Redesigning a minibinder against a HEAT repeat protein

The target is a HEAT repeat domain-containing protein from Syntrophomonadaceae, possibly a single domain of the full protein.

Target sequence: MSKFDFIDGKIDEDQIQLWCEEFFFNMLNLLNAFFSHVDIKDAAERMSLIPFDQLVCDQLQDESEEVRAIASKRIMELAEIEISHLEAYGD

Starting binder, 79 residues: SSLELVDEEEFQEKKEEIIEELEKSGSIEKVEQNIGFLNFLYKRYEKAGDSEENIKMKEKILELLEDFEELKEKFEEEQ

Computed backbone of the complex, before any changes:
Amino acid sequence: MSKFDFIDGKIDEDQIQLWCEEFFFNMLNLLNAFFSHVDIKDAAERMSLIPFDQLVCDQLQDESEEVRAIASKRIMELAEIEISHLEAYGD
Amino acid sequence: SSLELVDEEEFQEKKEEIIEELEKSGSIEKVEQNIGFLNFLYKRYEKAGDSEENIKMKEKILELLEDFEELKEKFEEEQ
Repeated sequence: MSKFDFIDGKIDEDQIQLWCEEFFFNMLNLLNAFFSHVDIKDAAERMSLIPFDQLVCDQLQDESEEVRAIASKRIMELAEIEISHLEAYGD
Repeated sequence: SSLELVDEEEFQEKKEEIIEELEKSGSIEKVEQNIGFLNFLYKRYEKAGDSEENIKMKEKILELLEDFEELKEKFEEEQ
């Protein structure tokens, strides 16, 4: 059974976006259990090496390819935004 | 620039906070998400060689994995 509602036979991409946001920030919180002080540039570099798209696809392996493709795109967009924010604060 | 592992006291505090939030949620999915991420991190550190820091990191990952697997079993019994 899908985690996501279909509206008029279409996938609700806003629900996928919210799921990706929750997943992304939960994973960042988990990372904080390991590191107490992170140079902002080191944090951005570390995050850029995490394959969030693969992680999301693994978590959504029981969903359709369409759901996984949308989630993969949305999580990588979130990661790019967060990396850009970290790099801006390092200036 | 230095990336520093938290000391043991801080690690235990943060782990307990994460476990508490997972317990409040009761969500098997959230526990599985954490397990999946930890498995990815473990594999990365396995490939990174056996520096003292890498060994300590792998040990912390395994500790969290054990606790999260226990929590998952607890939730499954409650379902």

The site is mostly helical. It includes the target's hydrophobic W19, F23, M27, L30, L31, F34 and L55 and its polar E22, N26 and Q59, with F35, I50 and P51 in loops. The binder meets it with an N-terminal loop and three helices. Every structure here, and every gain, loss or tie in binding, is computed rather than measured. Each mutant is made from and compared with the baseline, the best design so far.

Would the L5D, K30A, N34F mutant be predicted to bind less well than the starting design?

Result: Yes, weaker binding is predicted. D5 gives up leucine's contact with target F35, and A30 cannot form the salt bridge to target E22. The new phenylalanine touches target N26 as well as L30, apparently too little compensation.

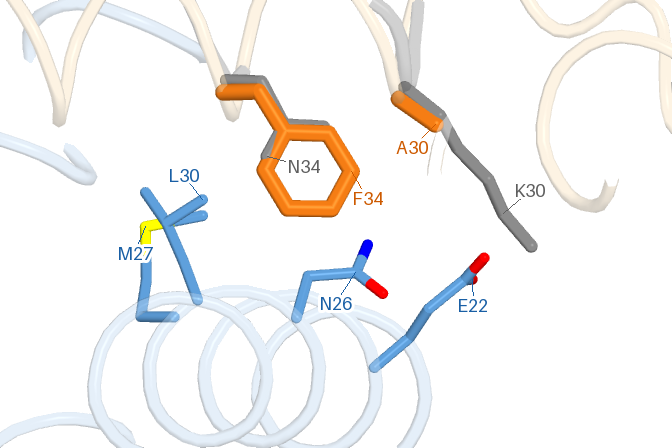
N34F and K30A near target E22, N26, M27 and L30, with old side chains gray, new ones orange and target residues blue. These views use one predicted model apiece and draw its polar contacts as dashes; the text goes by what most predictions agree on, which may be fewer bonds.

Is the pair V6S and R44A predicted to be affinity-enhancing, affinity-reducing or affinity-neutral?

Result: Strongly affinity-reducing, by prediction. In the binder's loop, V6 lies against target F34, F35 and S36 and makes a backbone hydrogen bond with F34. On helix 2, R44 bonds to the backbone of target L49. Neither smaller replacement holds a steady contact, and neighbouring loop contacts go too.

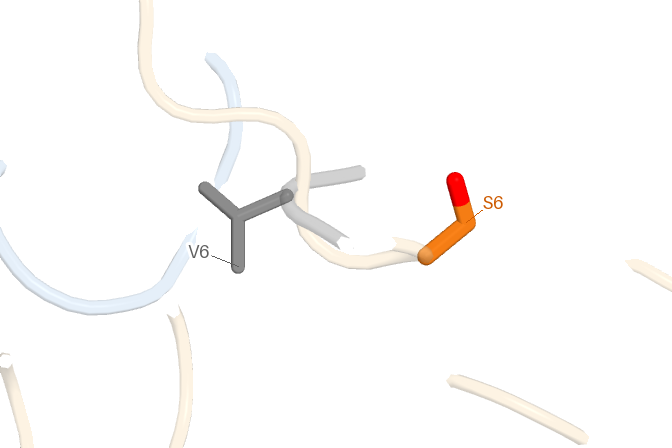
V6S, with the old binder laid onto the new pose and no target residue close enough to draw.

In the model, do L5G, F40L and R44Q tighten or loosen the complex?

Result: They loosen the modelled complex greatly. G5 has no side chain to offer target F35. On helix 2, L40 keeps target L55 but loses P51, a proline well suited to an aromatic partner, while Q44 only grazes target L49 and P51.

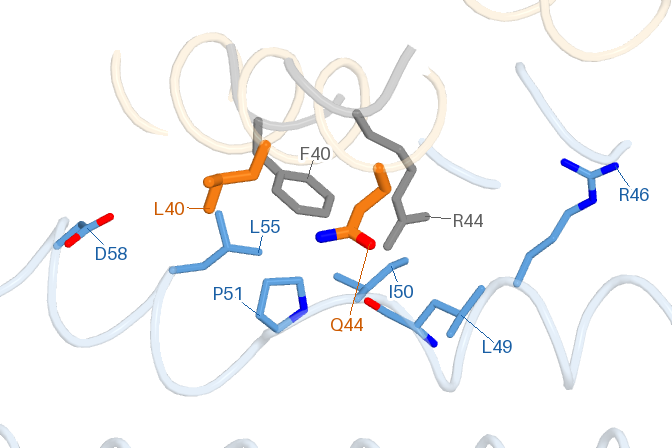
F40L and R44Q near target L49, I50, P51 and L55.

Assume F11L, Q33I and M57F are introduced. Is binding predicted to drop?

Result: Yes, it is predicted to drop sharply. On helix 1, L11 retains target F34 but loses A33. I33 adds target M27 to glutamine's contacts, and F57 keeps methionine's partners, target F34 and F35. Losing the ring at binder position 11 may matter, but the contacts hardly explain so large a fall.

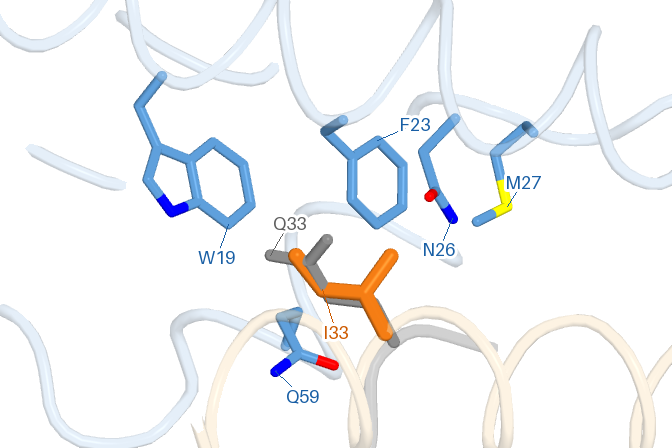
Q33I among target W19, F23, N26, M27 and Q59.

Would the K14W, Q33V mutant be expected to bind less well than the baseline?

Result: Yes, much weaker binding is expected. W14 keeps lysine's contacts and adds a hydrogen bond to the backbone of target N32, while V33 still meets target F23 and Q59. The contacts give little explanation, though a short, beta-branched valine may be a poor substitute for glutamine in helix 2.

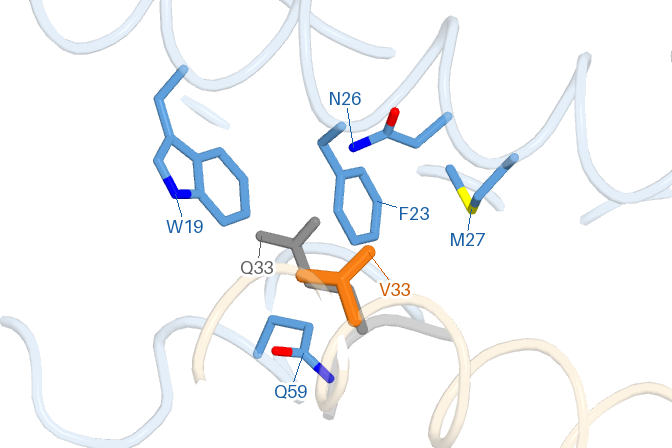
Q33V among target W19, F23, N26, M27 and Q59.

Do S2N, R44Q and K60R together enhance predicted affinity, reduce it or leave it alone?

Result: Predicted affinity is about the same, and the baseline stays. N2 makes a backbone hydrogen bond to target D42, and R60 rests on target F34 as lysine does. Q44 loses target L49, which suggests that the arginine's bond there is dispensable or can be offset.

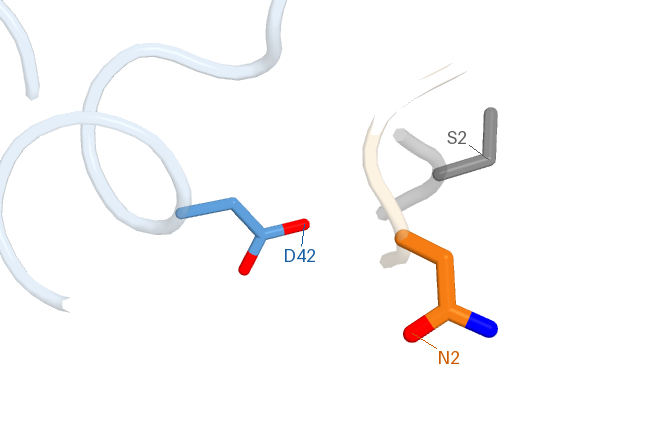
S2N beside target D42.

Do S2D, Q33R and F68M tighten or loosen the modelled complex?

Result: They loosen it in the model. D2 gains a backbone hydrogen bond to target D42, and R33 a salt bridge to target E22. However, M68 on helix 3 lacks phenylalanine's contact with target L30, and binder E29 loses its salt bridge to target K3. The polar gains seem not to cover the losses.

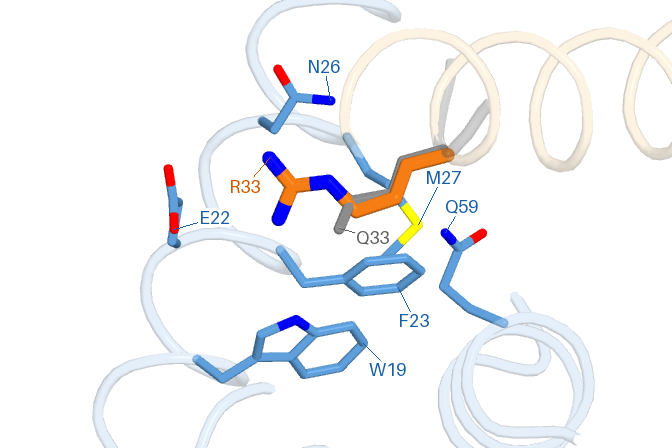
Q33R near target W19, E22, F23 and Q59.

Suppose F11L and Q33S are introduced. Is binding predicted to fall?

Result: Yes, a steep fall is predicted. L11 again loses target A33, and binder L38 parts from target F34. S33 touches target F23 and hydrogen-bonds to Q59. Both replacements shrink interface side chains, so poorer filling is a plausible cause.

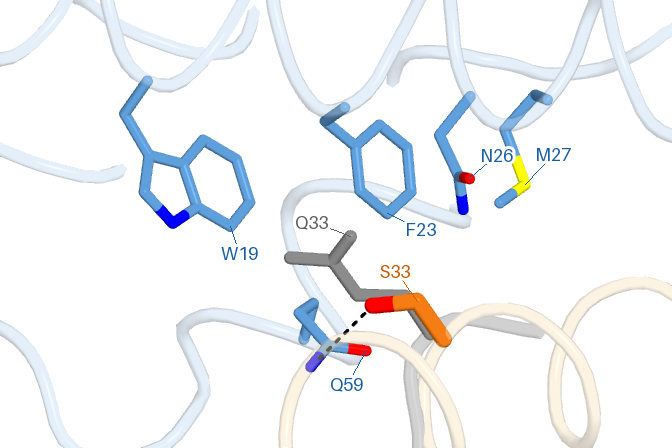
Q33S near target W19, F23, N26 and Q59.

Would weaker binding be predicted for the D7P, E29I mutant?

Result: No, better binding is predicted, and both replacements enter the baseline. Binder position 7 has no steady target contact before or after, though proline may stiffen the loop. I29 surrenders a salt bridge to target K3 and a hydrogen bond to target W19, which it now only brushes. Meanwhile binder Q33 leaves target Q59, settles against W19 and bonds to its backbone. That rearrangement may be the benefit, but neither replacement is tested alone.

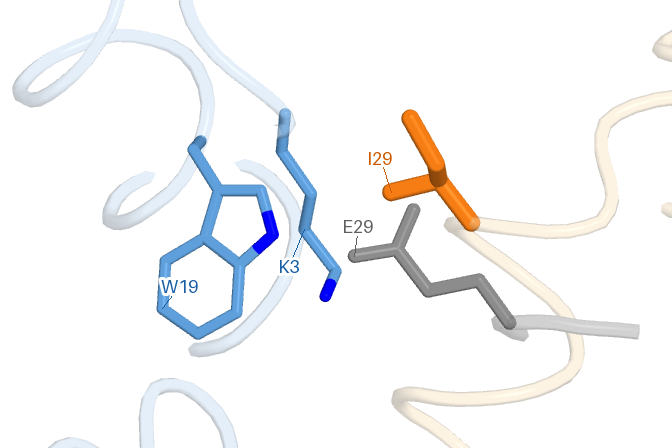
E29I beside target K3 and W19.

Is S1K with Q33R computed to be affinity-enhancing, affinity-reducing or affinity-neutral?

Result: It is computed to be strongly affinity-reducing. K1 rests against target D42, and R33 again forms a salt bridge with target E22. But glutamine's hydrogen bonds to target N26 and the W19 backbone disappear, suggesting that a neutral amide fits here better than a long, charged side chain.

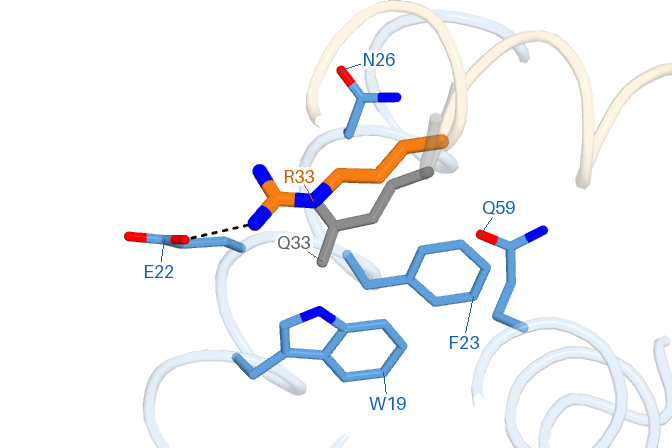
Q33R near target W19, E22, F23 and N26.

In the model, is the complex tighter or looser with N34S, L38P and L64V?

Result: The modelled complex is far looser. S34 hydrogen-bonds to target N26 but leaves L30, and P38 loses target F34, which V64 still reaches. Proline lacks a backbone hydrogen-bond donor and probably distorts helix 2, consistent with binder F37 losing target L55.

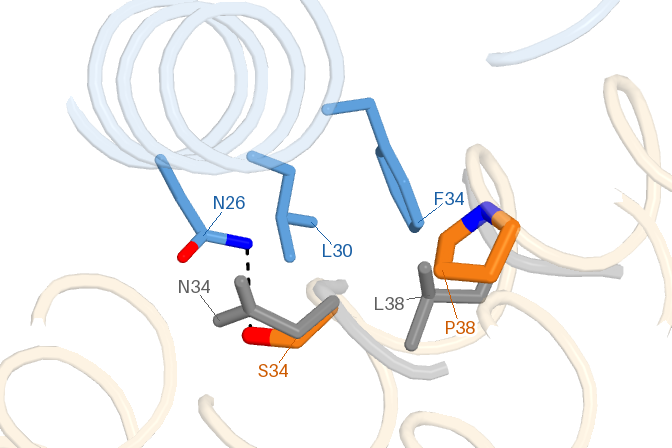
N34S and L38P near target N26, L30 and F34.

Assume K30A and F40I are made. Is binding predicted to drop?

Result: Yes, a large drop is predicted. A30 no longer reaches target E22. I40, like leucine earlier, holds target L55 but misses P51, and binder F37 loses target I50. Hydrophobicity alone seems insufficient at binder position 40, although the two replacements' effects cannot be separated.

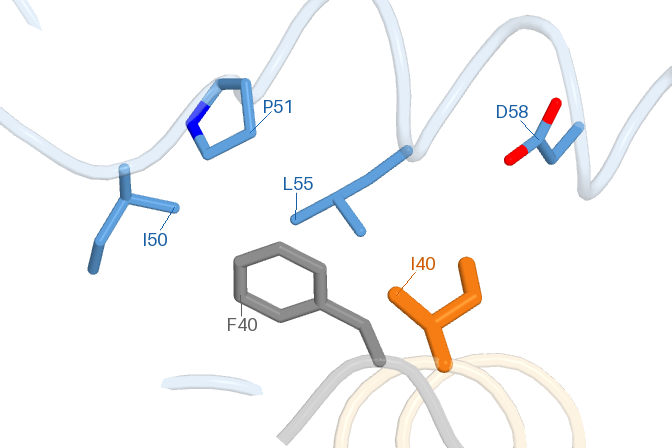
F40I near target I50, P51, L55 and D58.

Would E4D, F11V and L64G be expected to weaken binding?

Result: Yes, far weaker binding is expected, and the binder shifts on the target. D4 loses the backbone hydrogen bond with target S36, V11 merely skims target A33, and G64 makes no steady contact. Binder F11 and L64 both cover target F34 in the baseline, so stripping their bulk probably unseats that ring.

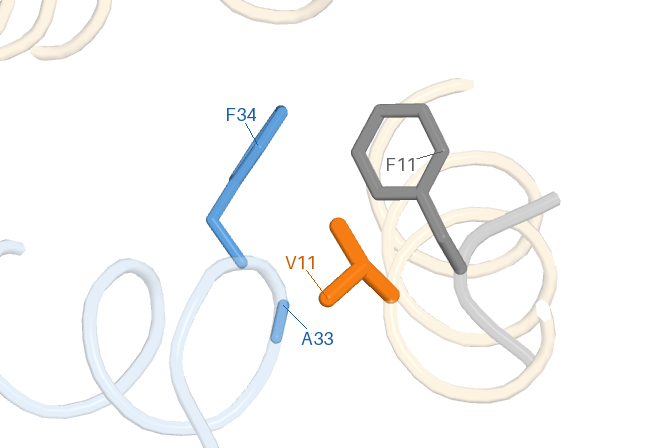
F11V near target A33 and F34, with the old binder laid onto the new pose.

Is L3F with F40A modelled as affinity-enhancing, affinity-reducing or affinity-neutral?

Result: Markedly affinity-reducing, as modelled. F3 keeps target R46 and adds F35 and H37, whereas A40 loses target P51. Extra loop contacts apparently cannot make up for removing a ring from helix 2.

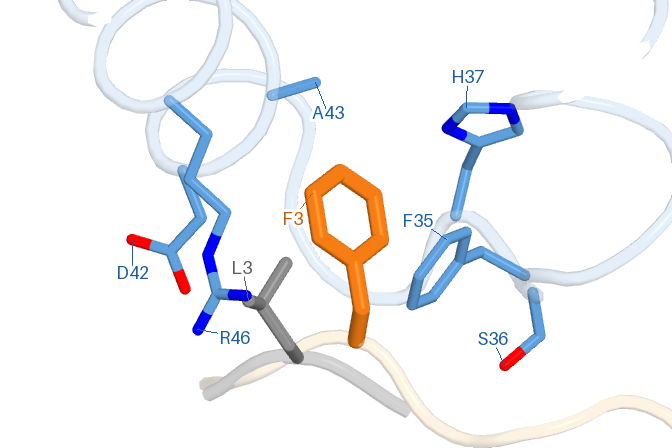
L3F near target F35, H37, D42 and R46.

Do S1A and F68I tighten or loosen the computed complex?

Result: The computed complex loosens. S1 has only a glancing contact with target D42 to lose, so F68I is the likelier cause. Like methionine, isoleucine there fails to hold target L30, which also loses its contact with binder I18.

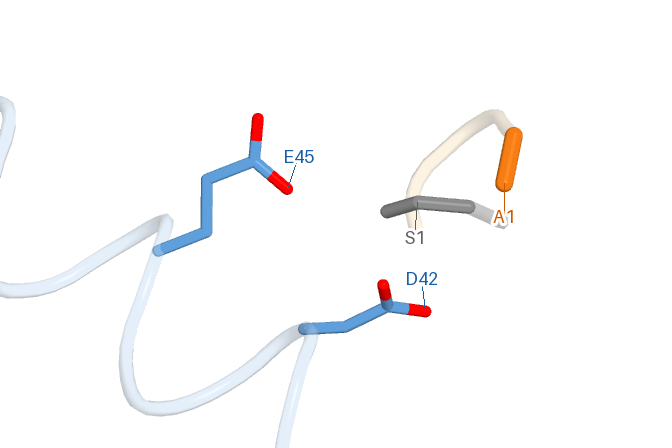
S1A beside target D42 and E45.

If K14Q, I29V and N34L are introduced, is binding predicted to drop?

Result: No, it is predicted to stay about level, and the baseline is kept. Q14 retains target A33 and adds F34, V29 brushes target W19 as isoleucine does, and L34 keeps asparagine's partners, target N26 and L30. The largely preserved contacts fit the small change.

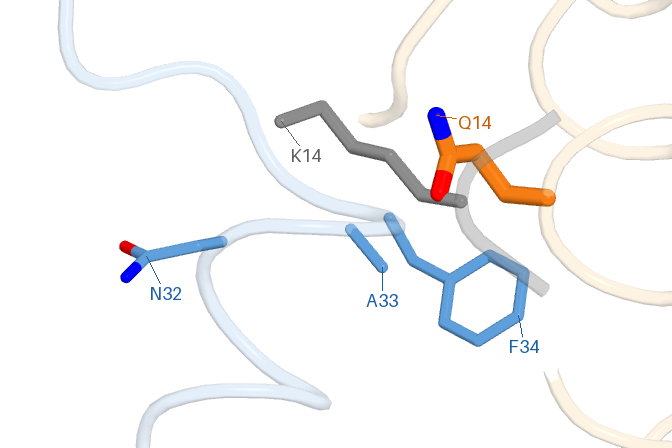
K14Q near target N32, A33 and F34.

Would the Q33W, R44L, K60V mutant be predicted to bind less well than the baseline?

Result: Yes, weaker binding is predicted. W33 spreads over target W19, E22, F23, N26 and Q59 but lacks glutamine's hydrogen bonds. L44 loses the bond to target L49, and V60 falls short of target F34. Any of these losses could contribute.

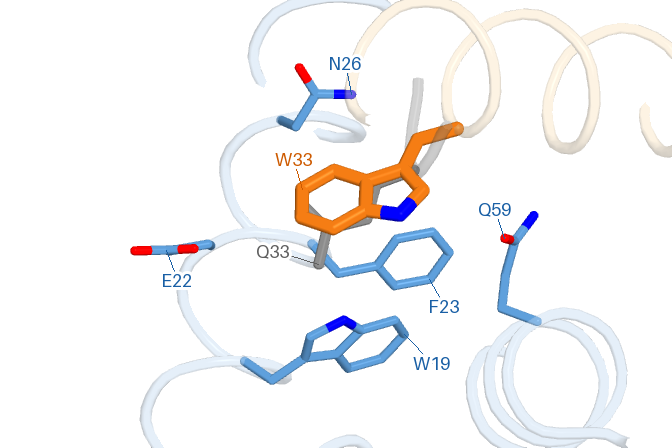
Q33W among target W19, E22, F23, N26 and Q59.

In the model, are K30S, F40W and L64T together affinity-enhancing, affinity-reducing or affinity-neutral?

Result: They are predicted to be affinity-enhancing, and all are carried forward. S30 trades lysine's contact with target E22 for hydrogen bonds to E22 and N26. The broader ring of W40 keeps target P51 and L55 and adds I50, while T64 only grazes target F34. Binder L41 and Y45 now meet target F35 as loop residues L3, E4 and L5 lose contacts. The helix 2 gains plausibly outweigh the losses, though no single replacement can be credited.

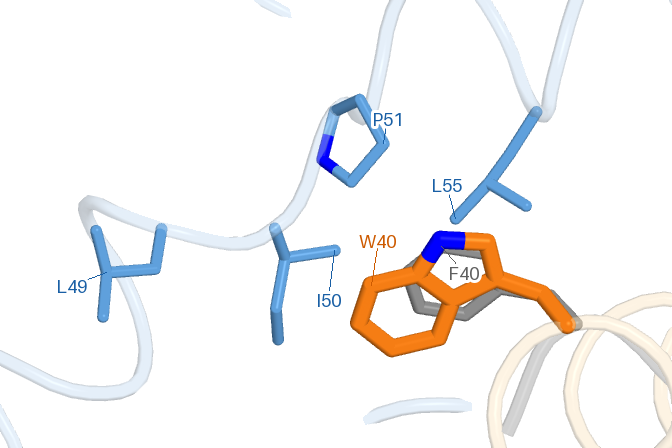
F40W near target L49, I50, P51 and L55.

This last mutant is the best design overall, carrying D7P, E29I, K30S, F40W and L64T. It is predicted to bind far better than the start, with a confidently modelled interface.

Final sequence: SSLELVPEEEFQEKKEEIIEELEKSGSIISVEQNIGFLNWLYKRYEKAGDSEENIKMKEKILETLEDFEELKEKFEEEQ

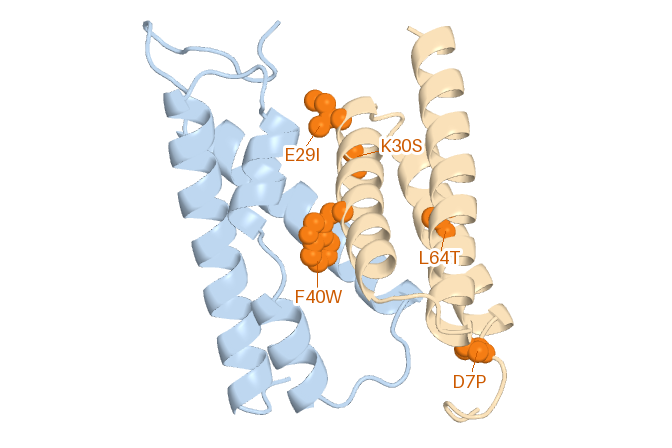
The final complex, with the target pale blue, the binder pale orange and side chains that differ from the start as orange spheres.

Against this target, the predictions favor an interface centred on binder helix 2. F37, never replaced, lies against target M27, L30, L31, I50 and L55. Binder position 40 appears to want a large aromatic that reaches target P51, since mutants carrying leucine, isoleucine or alanine there all fare much worse. At binder position 33 the predictions favor glutamine, which can bond to target N26 and the W19 backbone; every mutant replacing it loses ground. Serine at binder position 30 suits the polar target E22 and N26, and position 29 can be aliphatic.

The predictions also favor hydrophobic cover for target L30, A33, F34 and F35, supplied by binder F11, L38 and F68 with help from I18, L41, Y45, M57 and I61. Because replacements always come in groups, these preferences remain inferences. They argue against shrinking the binder's aromatic residues, putting proline in helix 2, or giving up a well-fitted helical contact for a new salt bridge or extra contacts from the N-terminal loop.